Target, carboxymuconolactone decarboxylase from Actinomycetes: MATGTTPVLDAAAEINAVSLSRTDLDPRTLMIARISALVAVDAPVGSYLMHIGPAAEVGLTVDDVEDVLVAVAPIVGTPRLLASARKIAEAFDLAIQIGAEDDIQ

Starting design, a 78-residue minibinder: SKLMELLLKVIIAYIKIAKLVYRIAKFRDGEKAEPAEEVIKKLEKLKKEAENGGDPEEIKKKAREIHNELIDIIDKLA

Structure prediction before any mutation:
Amino acid sequence: MATGTTPVLDAAAEINAVSLSRTDLDPRTLMIARISALVAVDAPVGSYLMHIGPAAEVGLTVDDVEDVLVAVAPIVGTPRLLASARKIAEAFDLAIQIGAEDDIQ
Amino acid sequence: SKLMELLLKVIIAYIKIAKLVYRIAKFRDGEKAEPAEEVIKKLEKLKKEAENGGDPEEIKKKAREIHNELIDIIDKLA
């Protein structure tokens, strides 16, 4: 991933590598933790979209994502929960568009 | 089919989101939750069509239409 002209991307890759090397969380638990953080920081639609594939690879289901939303609801509150629900729905709509051949190709 | 497998996952996700939205609408201030309830019914019907081997392109079209309805409901609650 690194190039000699992208210091912000190089720093992000280094931080991610340290994080992965310093955790004993299994991949499923790590993904649950990361999705919880996405909700908490009000991540953009693109972040949720990029997590659909990796979440599926570690065995996360839609039920698991619902359970995450329920678990964090007392912490993040209803407005943030609605915003996350909207962004997750938008991410799945984008996944349909990417998975089907339409005008964008 | 790969498209149908993707569509089924997306429809199930929309059902979960719509149920969450329904509960928020019921709780928030006694506001009627009928639009979210109708979306849930449409999605459950569409899920059965997908499970029974319906046309993937027609199911995709309906799923995207219901997605737009769901977004409108969420925006009105926000």

The site was a mostly helical surface of the target, with nonpolar residues such as Val62, Leu82, Ala89, Phe92 and Ile96 lying alongside charged ones: Asp63, Glu66, Arg86 and Asp93. The binder met it with helices 1 and 3. Every structure and binding effect described here was computed, not measured.

In each round, a script edited the parent, meaning the best design so far. Edits were carried forward only when they improved on it.

## Round 1: Position 22

Changing binder Tyr22 to His left computed binding about the same, and the parent stayed. Neither ring made steady contact with the target from this helix 1 position, so the interface probably had little to gain or lose.

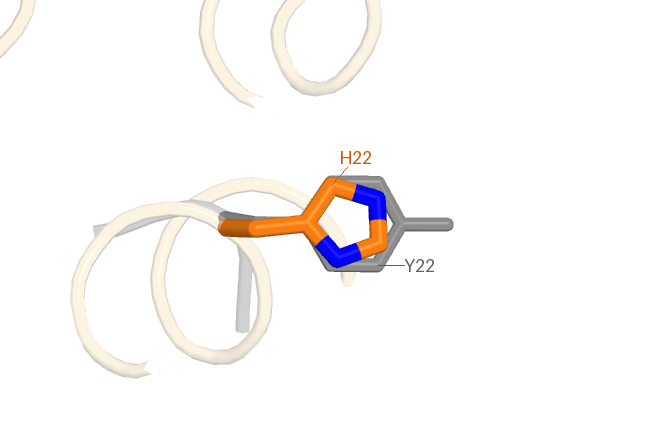
Binder Tyr22 to His, old side chain in gray and new in orange, with no target residue (otherwise blue) near enough to draw. Here and below, any dashes link polar atoms that lie close in one sampled model; the text goes by what most predictions agree on, which may be fewer bonds.

## Round 2: Position 60

Binder Lys60 to Leu, in helix 3, performed about like the parent in silico and was not kept. Lysine had rested against target Ile96 and Ala100, whereas leucine reached only Ile96. Meanwhile, binder Leu3 picked up target Ala100 and a backbone hydrogen bond to target Asp103, and binder Tyr14 met target Ile96. These gains may have offset the loss.

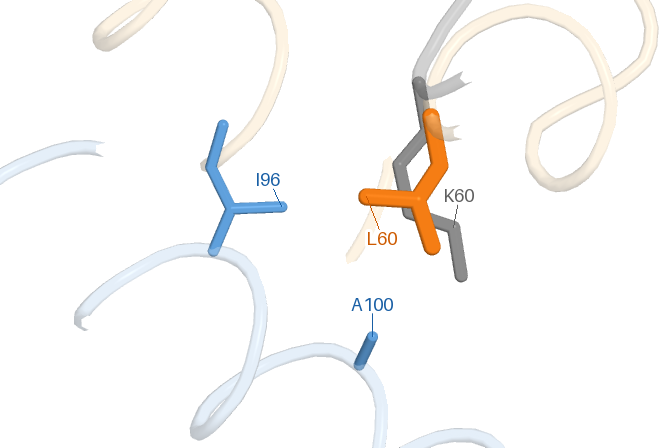
Binder Lys60 to Leu, beside target Ile96 and Ala100.

## Round 3: Positions 17 and 77

With binder Ile17 to Val and Leu77 to Phe, computed binding went down, and both edits were dropped. In helix 1, isoleucine had lain against target Ile88 and Ala89, but the shorter valine met Ala85 instead. In helix 3, phenylalanine retained leucine's contact with target Leu82. Thinner nonpolar packing at position 17 was a plausible cause, although neither edit was tested alone.

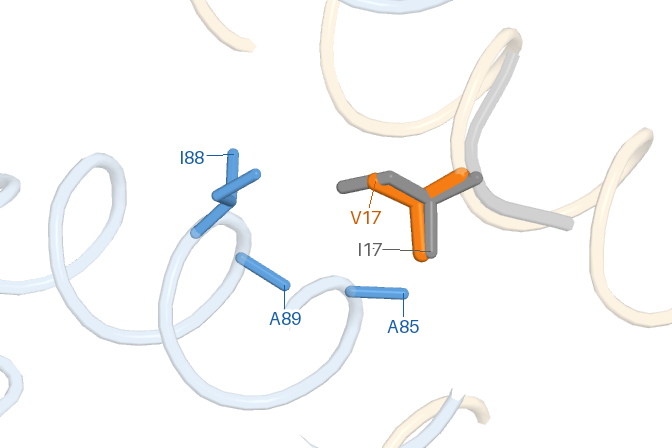
Binder Ile17 to Val, with target Ala85, Ile88 and Ala89.

## Round 4: Position 64

Binder Arg64 to Leu underperformed in silico by a wide margin and was discarded. From helix 3, arginine had formed a salt bridge with target Asp93 and leaned on Gln97. The edited binder could not be placed reliably, leaving its contacts unknown. Leucine cannot pair with a carboxylate, so loss of the bridge was a likely explanation.

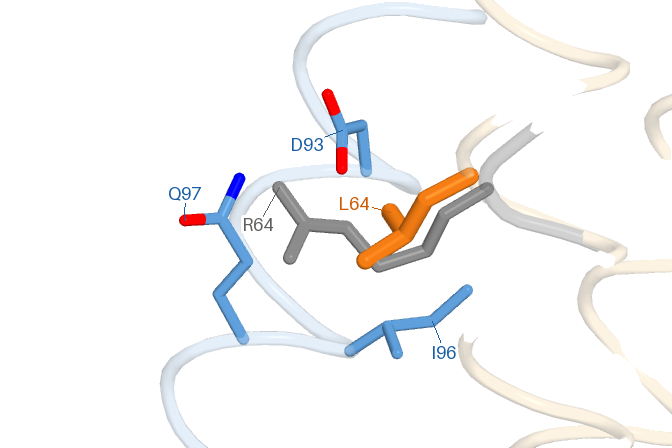
Binder Arg64 to Leu, near target Asp93, Ile96 and Gln97.

## Round 5: Positions 6 and 9

Two edits in binder helix 1, Leu6 to Tyr and Lys9 to Ala, sent computed binding down. Leucine had brushed target Ala95, Ile96 and Gly99, while the bulkier tyrosine grazed only Gly99. Alanine lost lysine's faint contact with target Val62. Binder Leu3 gained target Ala100, apparently without making up the difference. The cost could not be assigned to either edit, and neither was kept.

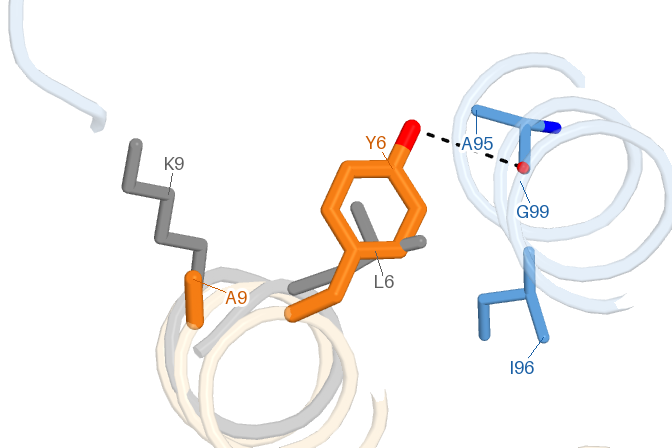
Binder Leu6 to Tyr and Lys9 to Ala, with target Ala95, Ile96 and Gly99.

## Round 6: Position 6

Computed binding went down with binder Leu6 to Ile, so leucine stayed. Both isomers skimmed target Ala95, Ile96 and Gly99, and binder Leu3 even gained a backbone hydrogen bond to target Asp103. The contacts did not explain the decline. One possibility was that isoleucine, which branches next to the backbone, suited the helix less well.

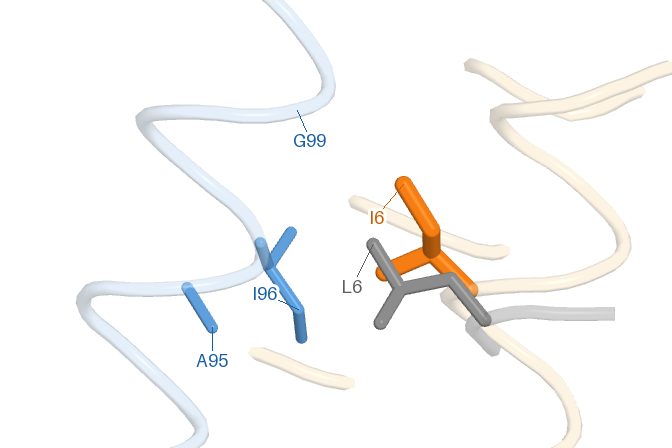
Binder Leu6 to Ile, facing target Ala95, Ile96 and Gly99.

## Round 7: Positions 20 and 64

Binder Leu20 to Tyr together with Arg64 to Gln underperformed the parent in silico and was set aside. Leu20, in helix 1, had touched target Leu69 and Leu81, and Arg64 had paired with target Asp93. No trustworthy placement emerged for the variant. Tyrosine may have fitted the leucine patch poorly, and neutral glutamine could not preserve a salt bridge, but their effects were not separated.

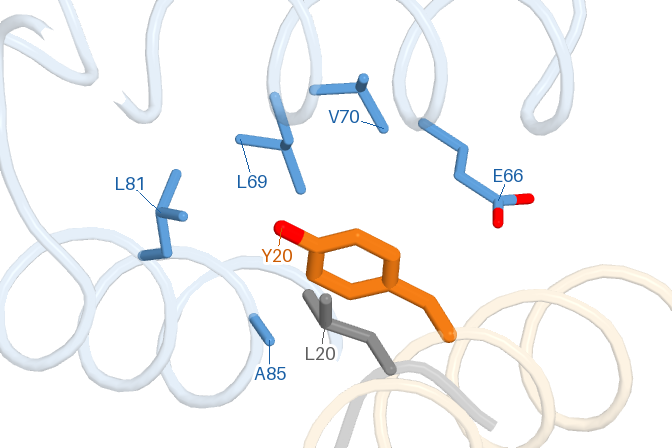
Binder Leu20 to Tyr, among target Glu66, Leu69, Val70, Leu81 and Ala85.

## Round 8: Position 16

The edit of binder Lys16 to Ile, in helix 1, brought computed binding down and was not retained. Lysine had lain against target Val62 and Glu66 while forming a salt bridge with Asp63. Isoleucine kept that packing and added target Val65, but gave up the bridge. Binder Ala13 also lost target Val62, while binder Ile17 and Ile74 gained target Ala85. Added nonpolar contact seemed a poor substitute for positive charge beside this acidic patch.

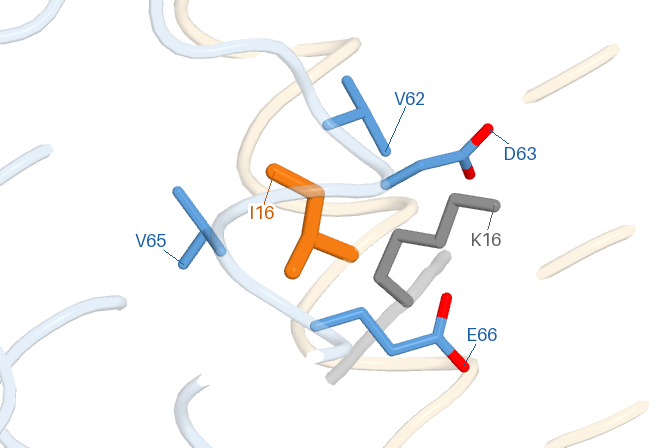
Binder Lys16 to Ile, with target Val62, Asp63, Val65 and Glu66.

## Round 9: Position 75

Binder Asp75 to Glu, in helix 3, underperformed in silico, leaving the parent in place. Both acids formed a salt bridge with target Arg86. The longer glutamate also lay against that arginine, and binder Ile17 gained target Ala85. Nothing in these contacts accounted for the result, though holding a more flexible side chain still may have carried a cost.

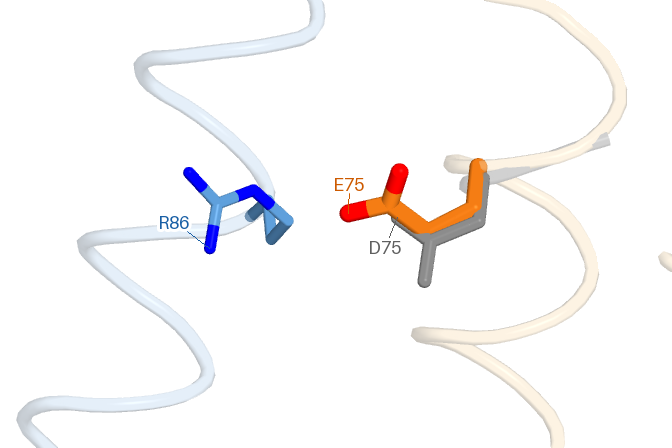
Binder Asp75 to Glu, next to target Arg86.

## Round 10: Position 9

With binder Lys9 to Thr, computed binding went up sharply, and this design became the parent. Lysine had only grazed target Val62, and threonine lightly touched both Val62 and Phe92. A compact, uncharged side chain may have suited these nonpolar neighbors better, but so small a contact change did not fully explain so large a gain.

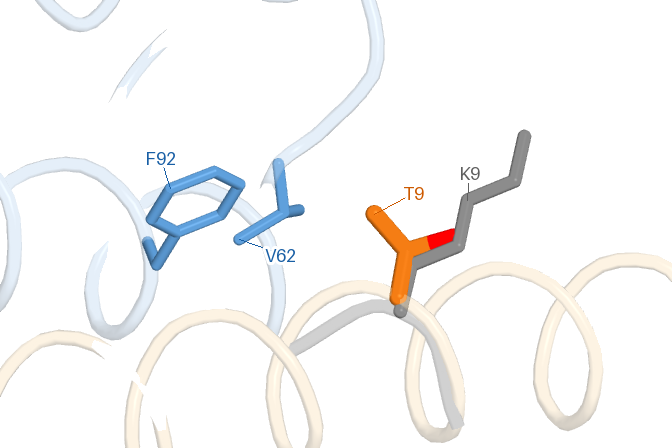
Binder Lys9 to Thr, beside target Val62 and Phe92.

## Round 11: Position 16

Reversing a charge, binder Lys16 to Glu, drove computed binding down, and lysine remained. In this parent it formed salt bridges with target Asp63 and Glu66, and glutamate put a negative charge near both. Other contacts shifted, including a new bridge from binder Arg23 to target Glu66 and the loss of binder Ile12's contact with target Val62. Together with round 8, this suggested that the acidic patch favored a positive partner at position 16.

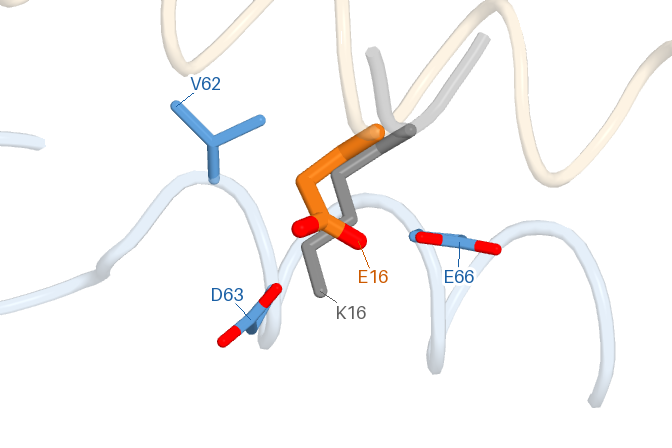
Binder Lys16 to Glu, facing target Val62, Asp63 and Glu66.

## Round 12: Position 78

Binder Ala78 to Gln outperformed the parent in silico and was carried forward with Thr9. In the loop at the binder's C-terminus, alanine had made no lasting contact, whereas glutamine reached target Leu82. Although glutamine has a polar tip, its methylene groups can cover nonpolar surface, and this extra reach probably helped.

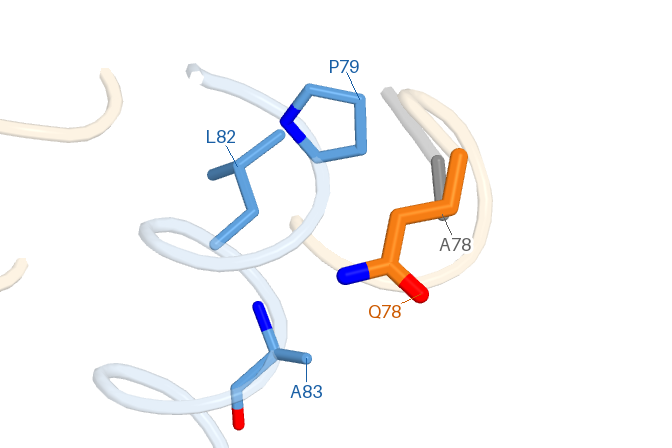
Binder Ala78 to Gln, near target Pro79, Leu82 and Ala83.

## Round 13: Positions 14 and 60

After binder Tyr14 to Gly and Lys60 to Glu, computed binding went down steeply, and neither edit survived. From helix 1, tyrosine had covered target Ala89 and Phe92 and hydrogen-bonded to the backbone of Asp93. Glycine held none of these contacts. Glutamate kept target Ile96 but lost Ala100, and among other shifts, binder His67 lost target Asp93. Replacing a well-packed ring with helix-weakening glycine seemed the likelier cause, though the charge reversal could have contributed.

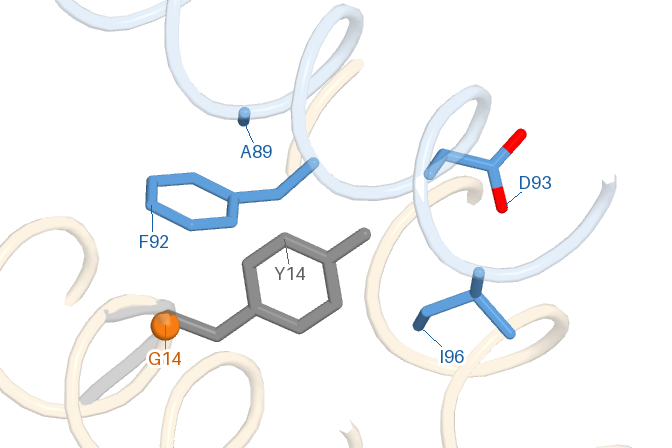
Binder Tyr14 to Gly, with target Ala89, Phe92, Asp93 and Ile96.

## Round 14: Positions 10 and 67

A design combining binder Val10 to Ala and His67 to Val outperformed in silico and became the parent. Alanine, in helix 1, still met target Phe92 and Ile96, and valine, in helix 3, still met target Ala89 and Asp93. The new packing appeared elsewhere: binder Leu6, Thr9 and Ile17 settled against target Ala95, Phe92 and Ala85, respectively. Smaller side chains may have let the helices sit closer to the target, but the credit belonged to the pair.

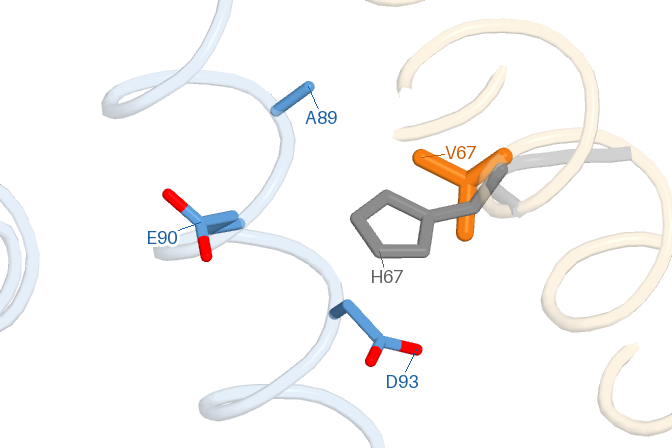
Binder His67 to Val, beside target Ala89, Glu90 and Asp93.

## Round 15: Position 10

Binder Ala10 to Phe greatly underperformed in silico, so alanine stayed. The ring kept target Phe92 and Ile96 and added Ile52 and Ala95, and some contacts formed elsewhere. However, binder Leu6 lost its packing against target Ala95 and Ile96, as did binder Thr9 against target Phe92. The bulky ring appeared to gain its own contacts by displacing its neighbors.

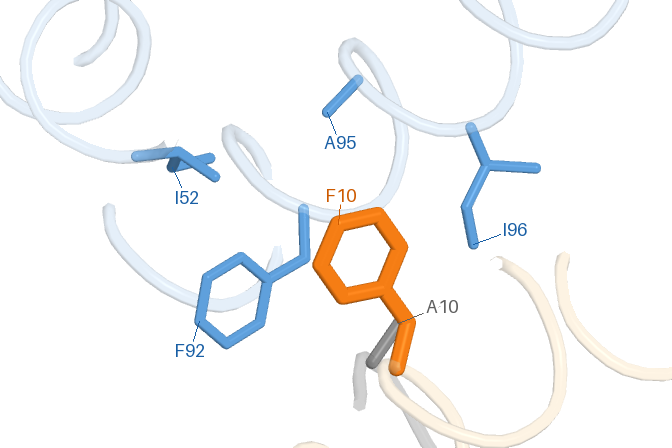
Binder Ala10 to Phe, among target Ile52, Phe92, Ala95 and Ile96.

## Round 16: Position 2

Binder Lys2 to Pro made essentially no difference to computed binding and was not adopted. Neither residue engaged the target steadily. Proline usually disrupts helices but is often tolerated at their very start, which may have applied here in helix 1.

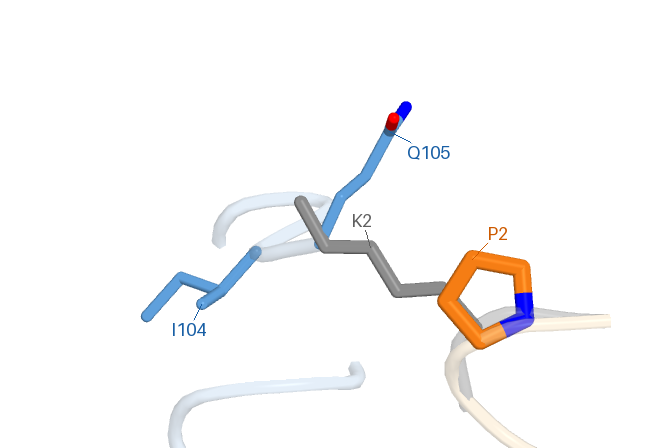
Binder Lys2 to Pro, with target Ile104 and Gln105.

## Round 17: Positions 28 and 74

Binder Arg28 to Tyr and Ile74 to Arg together sent computed binding far down and were rejected. Arg28, in helix 1, had only skimmed target Thr78 and Leu82, while Ile74, in helix 3, had sat against target Leu82 and Arg86. The variant's placement was too uncertain to give contacts. A positive charge at position 74 might have spoiled the packing and repelled target Arg86, but that edit was never isolated.

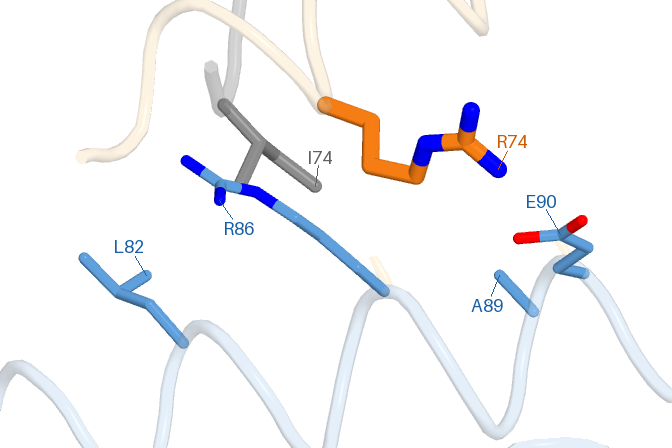
Binder Ile74 to Arg, near target Leu82, Arg86, Ala89 and Glu90.

## Round 18: Position 71

Binder Ile71 to Val, in helix 3, roughly matched the parent in silico, and isoleucine was retained. Both side chains rested on target Arg86, suggesting that isoleucine's extra carbon added little there.

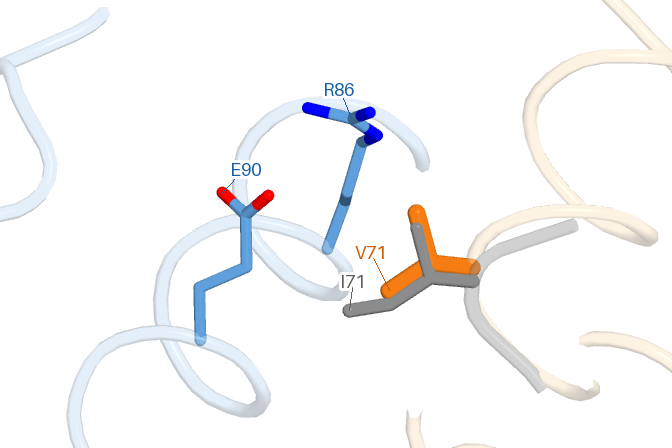
Binder Ile71 to Val, beside target Arg86 and Glu90.

## The final design

The best design carried Lys9 to Thr, Val10 to Ala, His67 to Val and Ala78 to Gln. It far outperformed the starting design in silico, and its interface was predicted with confidence.

Final sequence: SKLMELLLTAIIAYIKIAKLVYRIAKFRDGEKAEPAEEVIKKLEKLKKEAENGGDPEEIKKKAREIVNELIDIIDKLQ

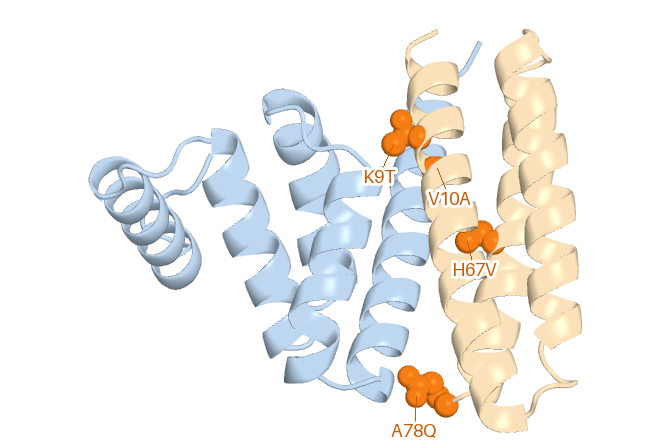
The final complex, with the target in pale blue, the binder in pale orange and side chains changed from the start as orange spheres.

## What the predictions favored

The predictions favored a closely fitted nonpolar face with matching charges around it. On binder helix 1, Leu6, Leu7, Ala10, Ala13, Tyr14 and Ile17 covered the target surface around Ala89, Phe92 and Ile96, while binder Leu20 and Ile24 extended the face to target Leu81 and Leu82. The preferred binder had leucine at 6, compact threonine at 9, a small residue at 10 alongside valine at 67, and glutamine's reach at 78. Paired edits suggested, less firmly, keeping the aromatic ring at 14 and nonpolar bulk at 17, 20 and 74.

The favored charges were binder Lys16 opposite target Asp63 and Glu66, binder Arg64 opposite target Asp93, and binder Asp75, rather than glutamate, opposite target Arg86. The predictions argued against removing the positive charge at 16 or 64, forcing a large ring into position 10, and assuming that added contacts meant a better fit.